The target was the putative phosphinothricin acetyltransferase YwnH from Gammaproteobacteria.

Target sequence: MSALSLSVRPASIEDAPMILSIFLESEAQADVKGGINLISVMEWIENATEQHPLWVQESAGQIVGWCSLERFYGLPALDGAVEIALYIAAAYQRQGCGHWLLNHIAQQAAQMGIHTLVAYILGSNQKSNHFFMKNGFQEWGCLPNVVRSAGLKGDLKLLGRQLS

Starting nanobody, numbered sequentially along the chain: DVQLVESGGGLVQAGGSLRLSCAASGFTFSDYAMYWGRQAPGKGREWVSGILKKKGIKAYASSVKGRFTISRDNAKNTLYLQMNNLKPEDTALYYCARSDKRRPRPLLYWGQGTQVTVSS

Predicted complex (target, then binder):
């Protein structure tokens, strides 16, 4: 496989169908059900700000992934920490897109004054846990037995990475 | 204190029309996307329509597209749903809702609902 030519840009309303498609692939893989639909994603894009952005990753005009940074918690003392959610289209997984995107986003976040990234990952999702660990995240916490859905039972991991 | 109060429901014959209103208070209405949902007897809640805060961007469930129109009046803090060509399957308790703006897991604030009953 040759290296992909990758870039990132802010999401626009026109990106909502592809962002939704990628999100729904991830829900299916995790056996998680939600009420997320097209208007939900359009709202995410509308509500994105420079402080809490939603970016799309592209290759050759195709959206291959997306990433959001959100307020981690409601306390002002924690405003320098953000929750990161990162999704790569199934067709582009294991080709370096996620690593590229996370590195790019970590650099942008540091330039924005963010000192900490936090990710919530299902304990059963070994691929995502491995991905984040390989990219400088550490397990900072485990919420035991809080996942209960359609016979799914397990932990929620809190992974973290200091940027500065 | 987010408050959403729906009104305008009632009994109507199939083919008729109703206009629902949702009076909002306790937040800056113009800063939020707003939604209508409904729950028919013995069924789960389903989304009907949504309207974003900017430039009239709107979306509809396929079951109501072409018959229902969502709109908002930011000066009156009011959300509307114009329902035309009503069918018996539109019978439901209709709720308006506001998101909490979180991604990817929005939490929604719901009103108490207004009953719409469509007789054949």
């Amino acid at each position: 496989m040759s290296a992909l030519s990758l870039s990132v840009r802010p999401a626009s309303i026109e990106d909502a169908p592809m962002i939704l498609s990628i999100f729904l692939e991830s829900e299916a893989q995790a056996d998680v059900k939600g009420g997320i639909n097209l208007i939900s994603v359009m709202e995410w894009i509308e509500n994105a700000t420079e402080q809490h952005p939603l970016w799309v990753q592209e290759s050759a005009g195709q959206i291959v992934g997306w990433c959001s940074l959100e307020r981690f918690y409601g306390l002002p003392a924690l405003d320098g920490a953000v929750e990161i959610a990162l999704y790569i289209a199934a067709a582009y997984q294991r080709q370096g897109c996620g690593h590229w995107l996370l590195n790019h986003i970590a650099q942008q976040a540091a330039q924005m004054g963010i000192h900490t990234l936090v990710a919530y990952i299902l304990g059963s999702n070994q691929k995502s846990n491995h991905f984040f660990m390989k990219n400088g995240f550490q397990e900072w916490g485990c919420l035991p037995n809080v996942v209960r859905s359609a016979g799914l039972k397990g932990d929620l991991k809190l992974l973290g990475r200091q940027l500065s | 204190d987010v408050q959403l109060v729906e009104s305008g429901g009632g009994l109507v014959q199939a083919g008729g029309s109703l206009r629902l209103s949702c009076a909002a208070s306790g937040f800056t209405f113009s800063d939020y996307a707003m939604y209508w949902g409904r729950q028919a007897p013995g069924k789960g809640r389903e989304w009907v329509s949504g309207i974003l805060k900017k430039k009239g961007i709107k979306a509809y469930a396929s079951s109501v597209k072409g018959r229902f129109t969502i709109s908002r009046d930011n000066a009156k803090n009011t959300l509307y749903l114009q329902m035309n060509n009503l069918k018996p399957e539109d019978t439901a308790l209709y709720y308006c809702a506001r998101s909490d703006k979180r991604r990817p897991r929005p939490l929604l604030y719901w009103g108490q609902g207004t009953q719409v009953t469509v007789s054949s």

All structures and binding effects described here came from computation rather than measurement.

## Design 1: positions 54 and 103

With asparagine in place of Lys54 and leucine in place of Arg103, the binder was predicted to grip the target far less tightly than the starting design. No reliable pose emerged. In CDR2, the Lys54 backbone had hydrogen-bonded to target Glu46. In CDR3, Arg103 had lain against target Trp44, bonded to the target backbone and formed a salt bridge with Glu70. Leucine cannot supply those polar side-chain contacts, although neither substitution was tested alone.

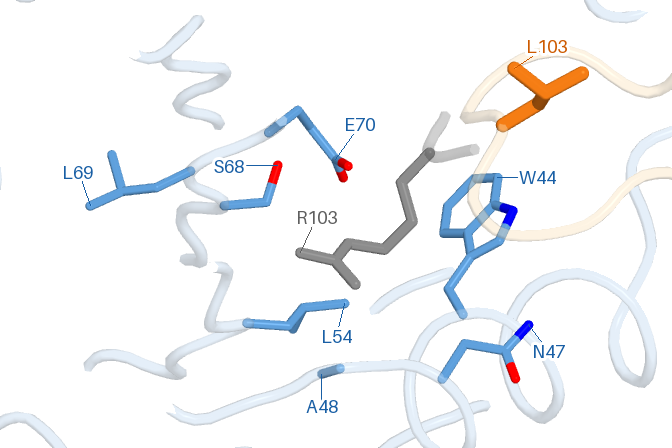
Leucine (orange) in place of Arg103 (gray), with target residues including Trp44 and Glu70 in blue. In every panel, a dashed line is a polar contact in that particular model; the text follows the consensus of the predictions, so the two can differ.

## Design 2: position 35

Our model estimated that lysine in place of Tyr35 left binding about unchanged. This CDR1 tyrosine had touched target Ile39 and hydrogen-bonded to Glu43. Lysine still reached Ile39, formed a salt bridge with Glu43 and bonded to target Ser40, apparently an even exchange. The starting design was retained.

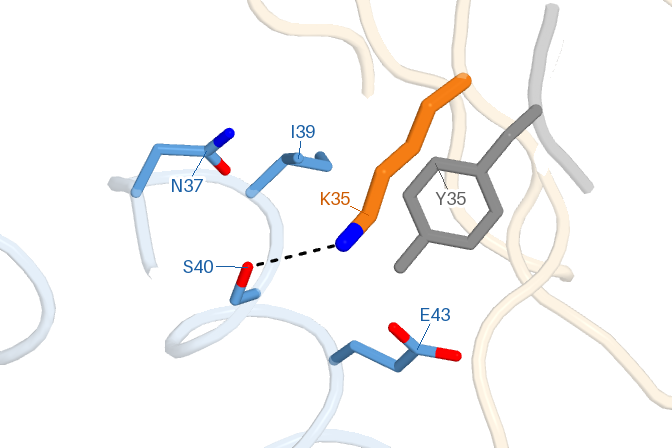
Lysine in place of Tyr35, beside target Ile39, Ser40 and Glu43.

## Design 3: position 58

When proline was modeled in place of Lys58, the complex was stabilized. This CDR2 lysine had made no lasting target contact, and proline only grazed target Met42. However, binder Trp47 gained contact with target Ile39, and binder Ile57 with Met42, suggesting that proline's restricted backbone helped position other residues. This became the best design so far.

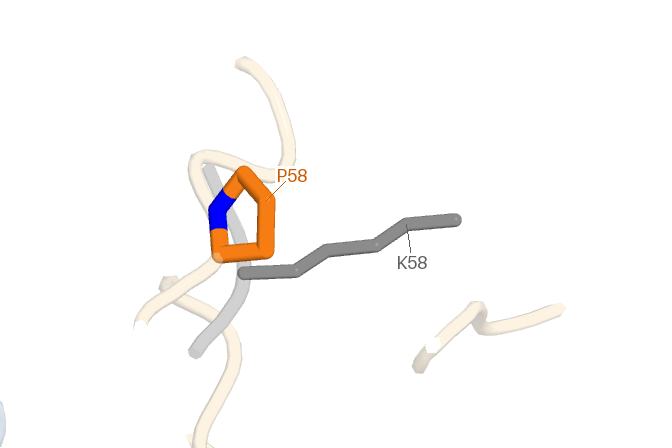
Proline in place of Lys58, with no target residue near enough to be drawn.

## Design 4: positions 52 and 106

The binder was modified with isoleucine in place of Leu52 and leucine in place of Pro106, and its predicted affinity fell sharply. Leu52 had rested against target Ile39, Met42, Glu43 and Glu46, whereas Pro106 only brushed target Ile36. Branching nearer the backbone may have spoiled the fit at 52, or losing proline may have loosened CDR3, but the variant could not be placed with confidence.

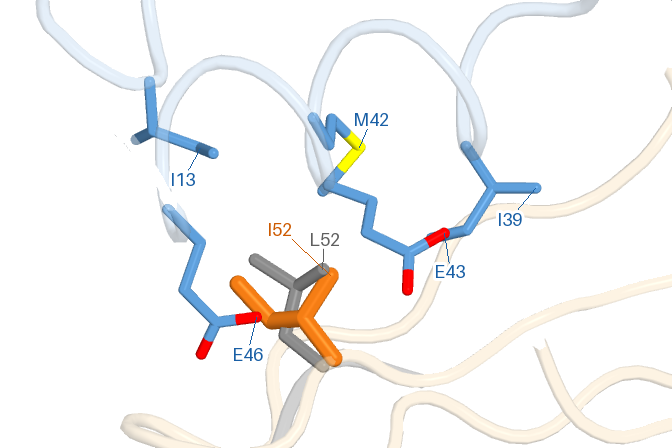
Isoleucine in place of Leu52, among target Ile13, Ile39, Met42, Glu43 and Glu46.

## Design 5: positions 51 and 53

The change was alanine in place of Ile51 and leucine in place of Lys53; the predicted effect was a much looser hold. Ile51 had scarcely reached target Ile39, while Lys53 had hydrogen-bonded to target Asn47 and, through its backbone, Glu46. Lost polar contact or weaker support for CDR2 could have been responsible, but there was no dependable structure to distinguish them.

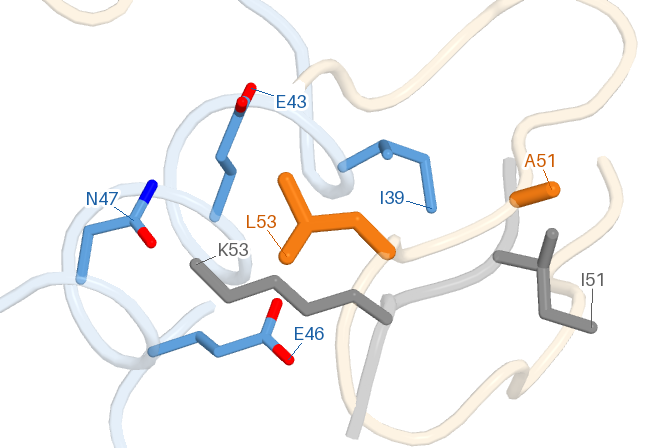
Alanine in place of Ile51 and leucine in place of Lys53, near target Ile39, Glu46 and Asn47.

## Design 6: position 101

As for glycine in place of Lys101, predicted binding stayed about where it was. Both residues only skimmed target Glu43 and Asn47, suggesting that this CDR3 side chain contributed little. Binder Arg103 gained hydrogen bonds to target His52 and Glu70 without evident benefit, and the variant was not adopted.

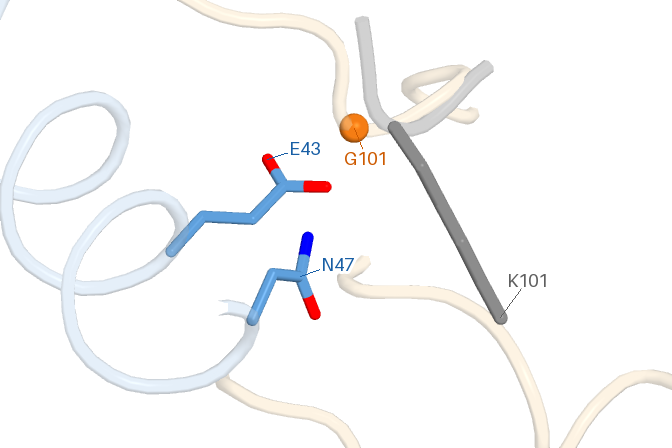
Glycine in place of Lys101, near target Glu43 and Asn47.

## Design 7: positions 50 and 58

The form with serine in place of Gly50 and arginine in place of Pro58 was predicted to grip far less tightly. Serine, like glycine, hardly met target Ile39, and arginine found no steady partner. Binder Tyr35 and Trp47 both lost their packing against Ile39, and Trp47 also left target Asn37. Either substitution could have shifted this face of the binder.

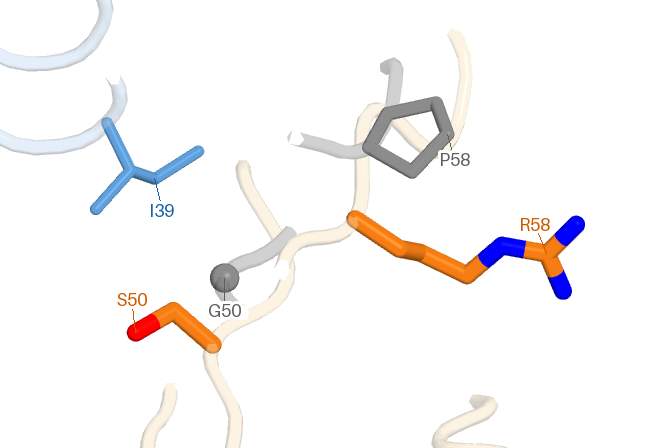
Serine in place of Gly50 and arginine in place of Pro58, with target Ile39.

## Design 8: positions 58 and 99

Our model estimated that glutamine in place of Pro58, with tryptophan in place of Ser99, greatly diminished binding. No trustworthy pose was obtained. Ser99 in CDR3 had hydrogen-bonded to target Glu43, and a bulky indole may not have fitted there, although removing the proline could also have contributed.

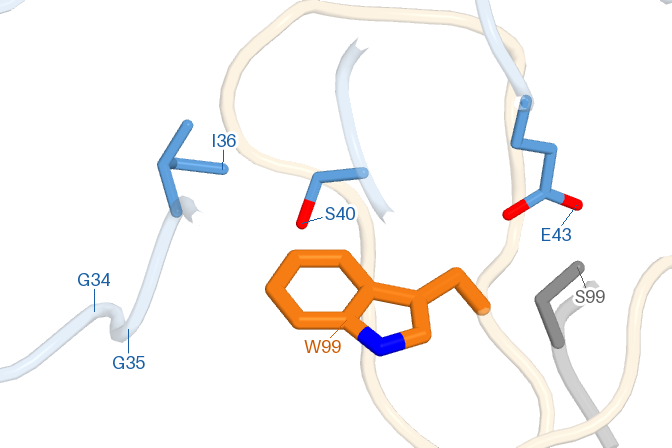
Tryptophan in place of Ser99, near target Ile36, Ser40 and Glu43.

## Design 9: position 35

When lysine in place of Tyr35 was modeled again, now alongside Pro58, the complex was essentially unaffected. Lysine preserved the contact with target Ile39 and replaced the hydrogen bond to Glu43 with a salt bridge. A nonpolar stem with a polar tip seemed sufficient in either form, and tyrosine was kept.

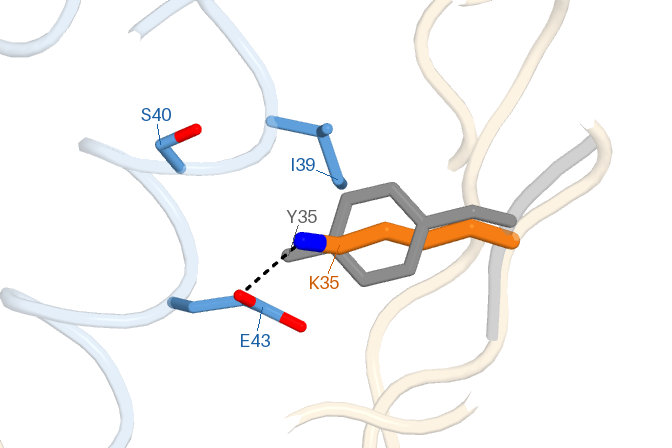
Lysine in place of Tyr35, with target Ile39, Ser40 and Glu43.

## Design 10: positions 33 and 101

With valine in place of Ala33 and glycine in place of Lys101, the binder's predicted affinity rose. In CDR1, alanine had touched only target Glu43, whereas the larger valine also reached Ile39. Gly101 made a backbone hydrogen bond to Glu43, which lysine had merely brushed, and binder Arg105 settled against target Gly35. Because glycine alone had been neutral, valine probably mattered, either by itself or in concert with it. Both were carried forward in the best design so far.

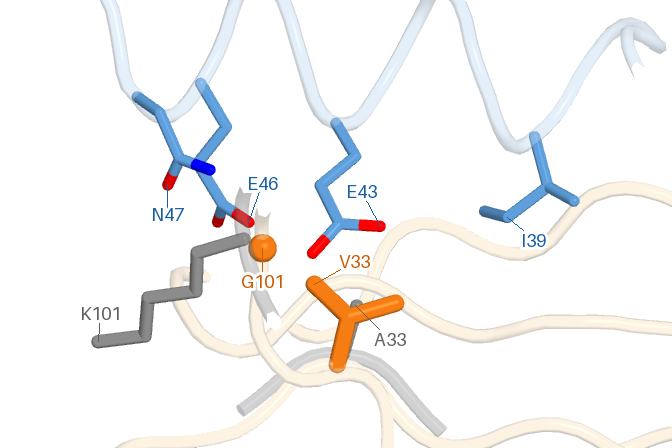
Valine in place of Ala33 and glycine in place of Lys101, near target Ile39, Glu43 and Asn47.

## Design 11: position 58

The substitution was methionine in place of Pro58, and the computed hold became much looser. Methionine lacked even proline's marginal contact with target Met42. Although binder Pro104 gained target Phe23, binder Val33, Leu52 and Ala59 parted from target Ile39, Ile13 and Met42, respectively. These scattered losses again suggested that proline shaped the binding surface.

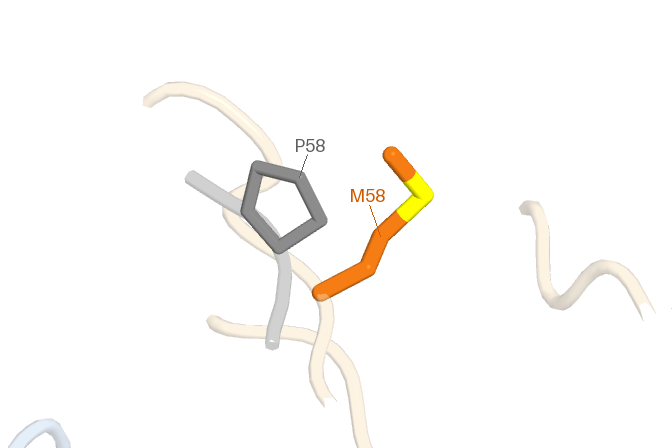
Methionine in place of Pro58, with no target residue close enough to show.

## Design 12: position 59

In the case of serine in place of Ala59, predicted binding worsened. This CDR2 alanine had nestled among target Leu38, Ile39 and Met42. Serine retained only Ile39, with which binder Val33 lost contact. A hydroxyl was probably ill suited to such nonpolar surroundings.

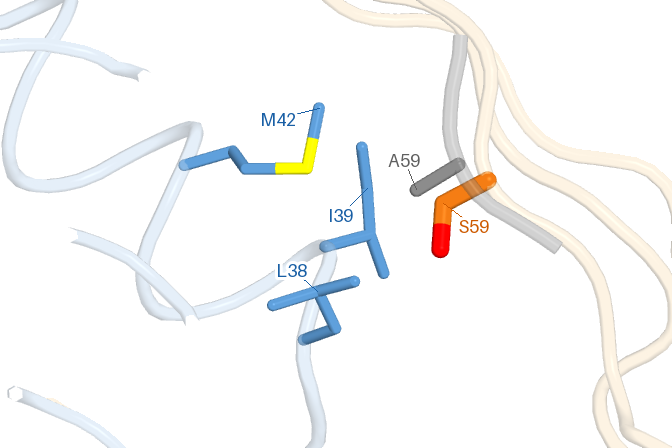
Serine in place of Ala59, beside target Leu38, Ile39 and Met42.

## Design 13: position 53

The binder carrying asparagine in place of Lys53 was predicted to grip less tightly. Lysine had lain along target Glu46 and hydrogen-bonded to both it and Asn47, while asparagine only grazed Glu46, presumably lacking the reach. A new backbone bond from binder Lys55 to Glu46 did not compensate.

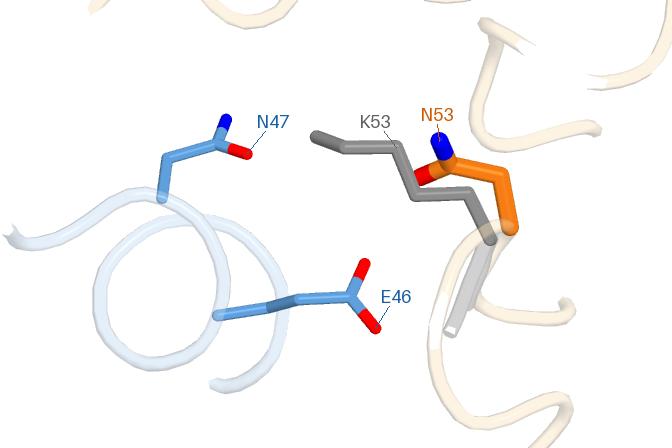
Asparagine in place of Lys53, near target Glu46 and Asn47.

## Design 14: positions 50 and 105

Our model estimated that alanine in place of Gly50, with leucine in place of Arg105, markedly diminished binding. Locally both added contact: alanine pressed on target Ile39, and leucine reached target Ile36 as well as Gly35. Yet binder Val33 lost Ile39, binder Ala59 lost target Leu38, and binder Gly101 lost its bond to target Glu43. The added packing may have displaced existing contacts, though neither substitution could be singled out.

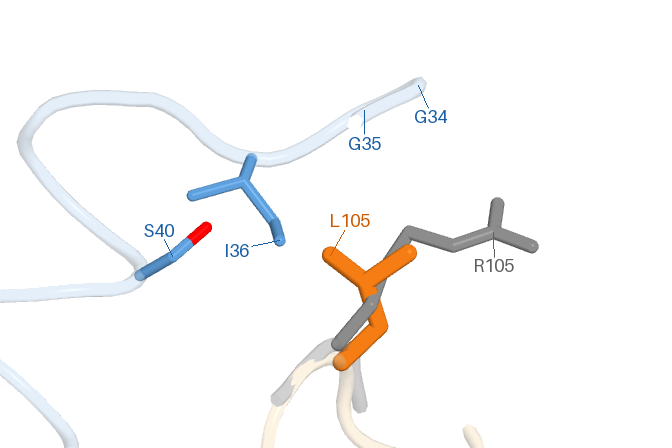
Leucine in place of Arg105, near target Gly35 and Ile36.

## Design 15: position 59

When methionine was modeled in place of Ala59, the complex was strongly destabilized. Methionine still met target Leu38, Ile39 and Met42, and binder Arg103 gained target Ser68. However, binder Trp47, Pro104 and Arg105 lost interactions with target Asn37, Trp44 and Gly35, respectively. The longer side chain may have levered the binder out of position.

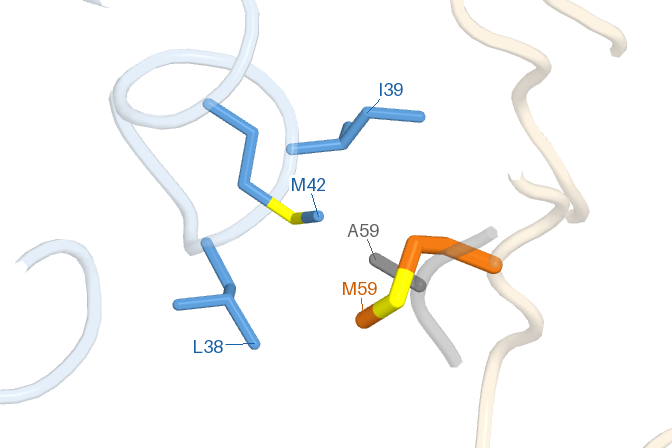
Methionine in place of Ala59, beside target Leu38, Ile39 and Met42.

## Design 16: position 99

With asparagine in place of Ser99, predicted affinity fell steeply. The hydrogen bond to target Glu43 survived, so the local contact did not explain the result. Binder Pro104 exchanged its backbone bond to target Trp44 for packing, and binder Arg105 left target Gly35, suggesting that the extra bulk disturbed CDR3.

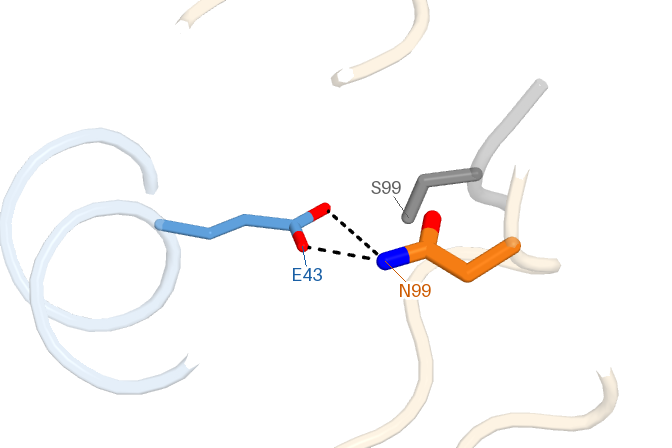
Asparagine in place of Ser99, beside target Glu43.

## What the predictions favored

Design 10, carrying Val33, Pro58 and Gly101, was the best overall. It was predicted to bind far better than the starting design, with moderate confidence in its modeled interface.

Final sequence: DVQLVESGGGLVQAGGSLRLSCAASGFTFSDYVMYWGRQAPGKGREWVSGILKKKGIPAYASSVKGRFTISRDNAKNTLYLQMNNLKPEDTALYYCARSDGRRPRPLLYWGQGTQVTVSS

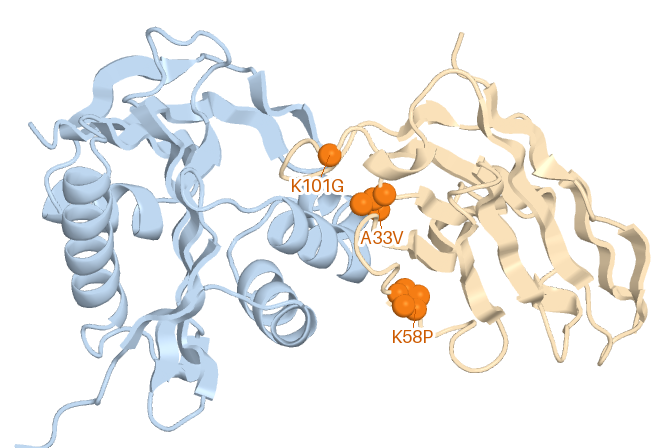
The whole final complex, with the target pale blue, the binder pale orange and side chains that differ from the start as orange spheres.

The predictions favored a binder that covered the target's nonpolar patch of Ile13, Leu38, Ile39 and Met42 with closely fitting hydrophobic side chains: Val33, Tyr35, framework Trp47, Leu52, Ile57 and Ala59. Position 35 also accepted lysine, whereas position 59 did best when both small and nonpolar. Proline was preferred at 58 despite making little contact itself.

Beside this patch, the target's glutamates were met by hydrogen-bond donors and positive charge. Glu43 paired with the binder's small Ser99 and the Gly101 backbone, Glu46 with binder Lys53 and Lys54, and Glu70 with binder Arg103.

The predictions disfavored replacing Pro58, adding polarity or bulk at 59, shortening Lys53 and enlarging Ser99. Substitutions at binder positions 50, 51, 52, 54, 103, 105 and 106 fared poorly only as members of pairs, so their individual tolerances remained unresolved.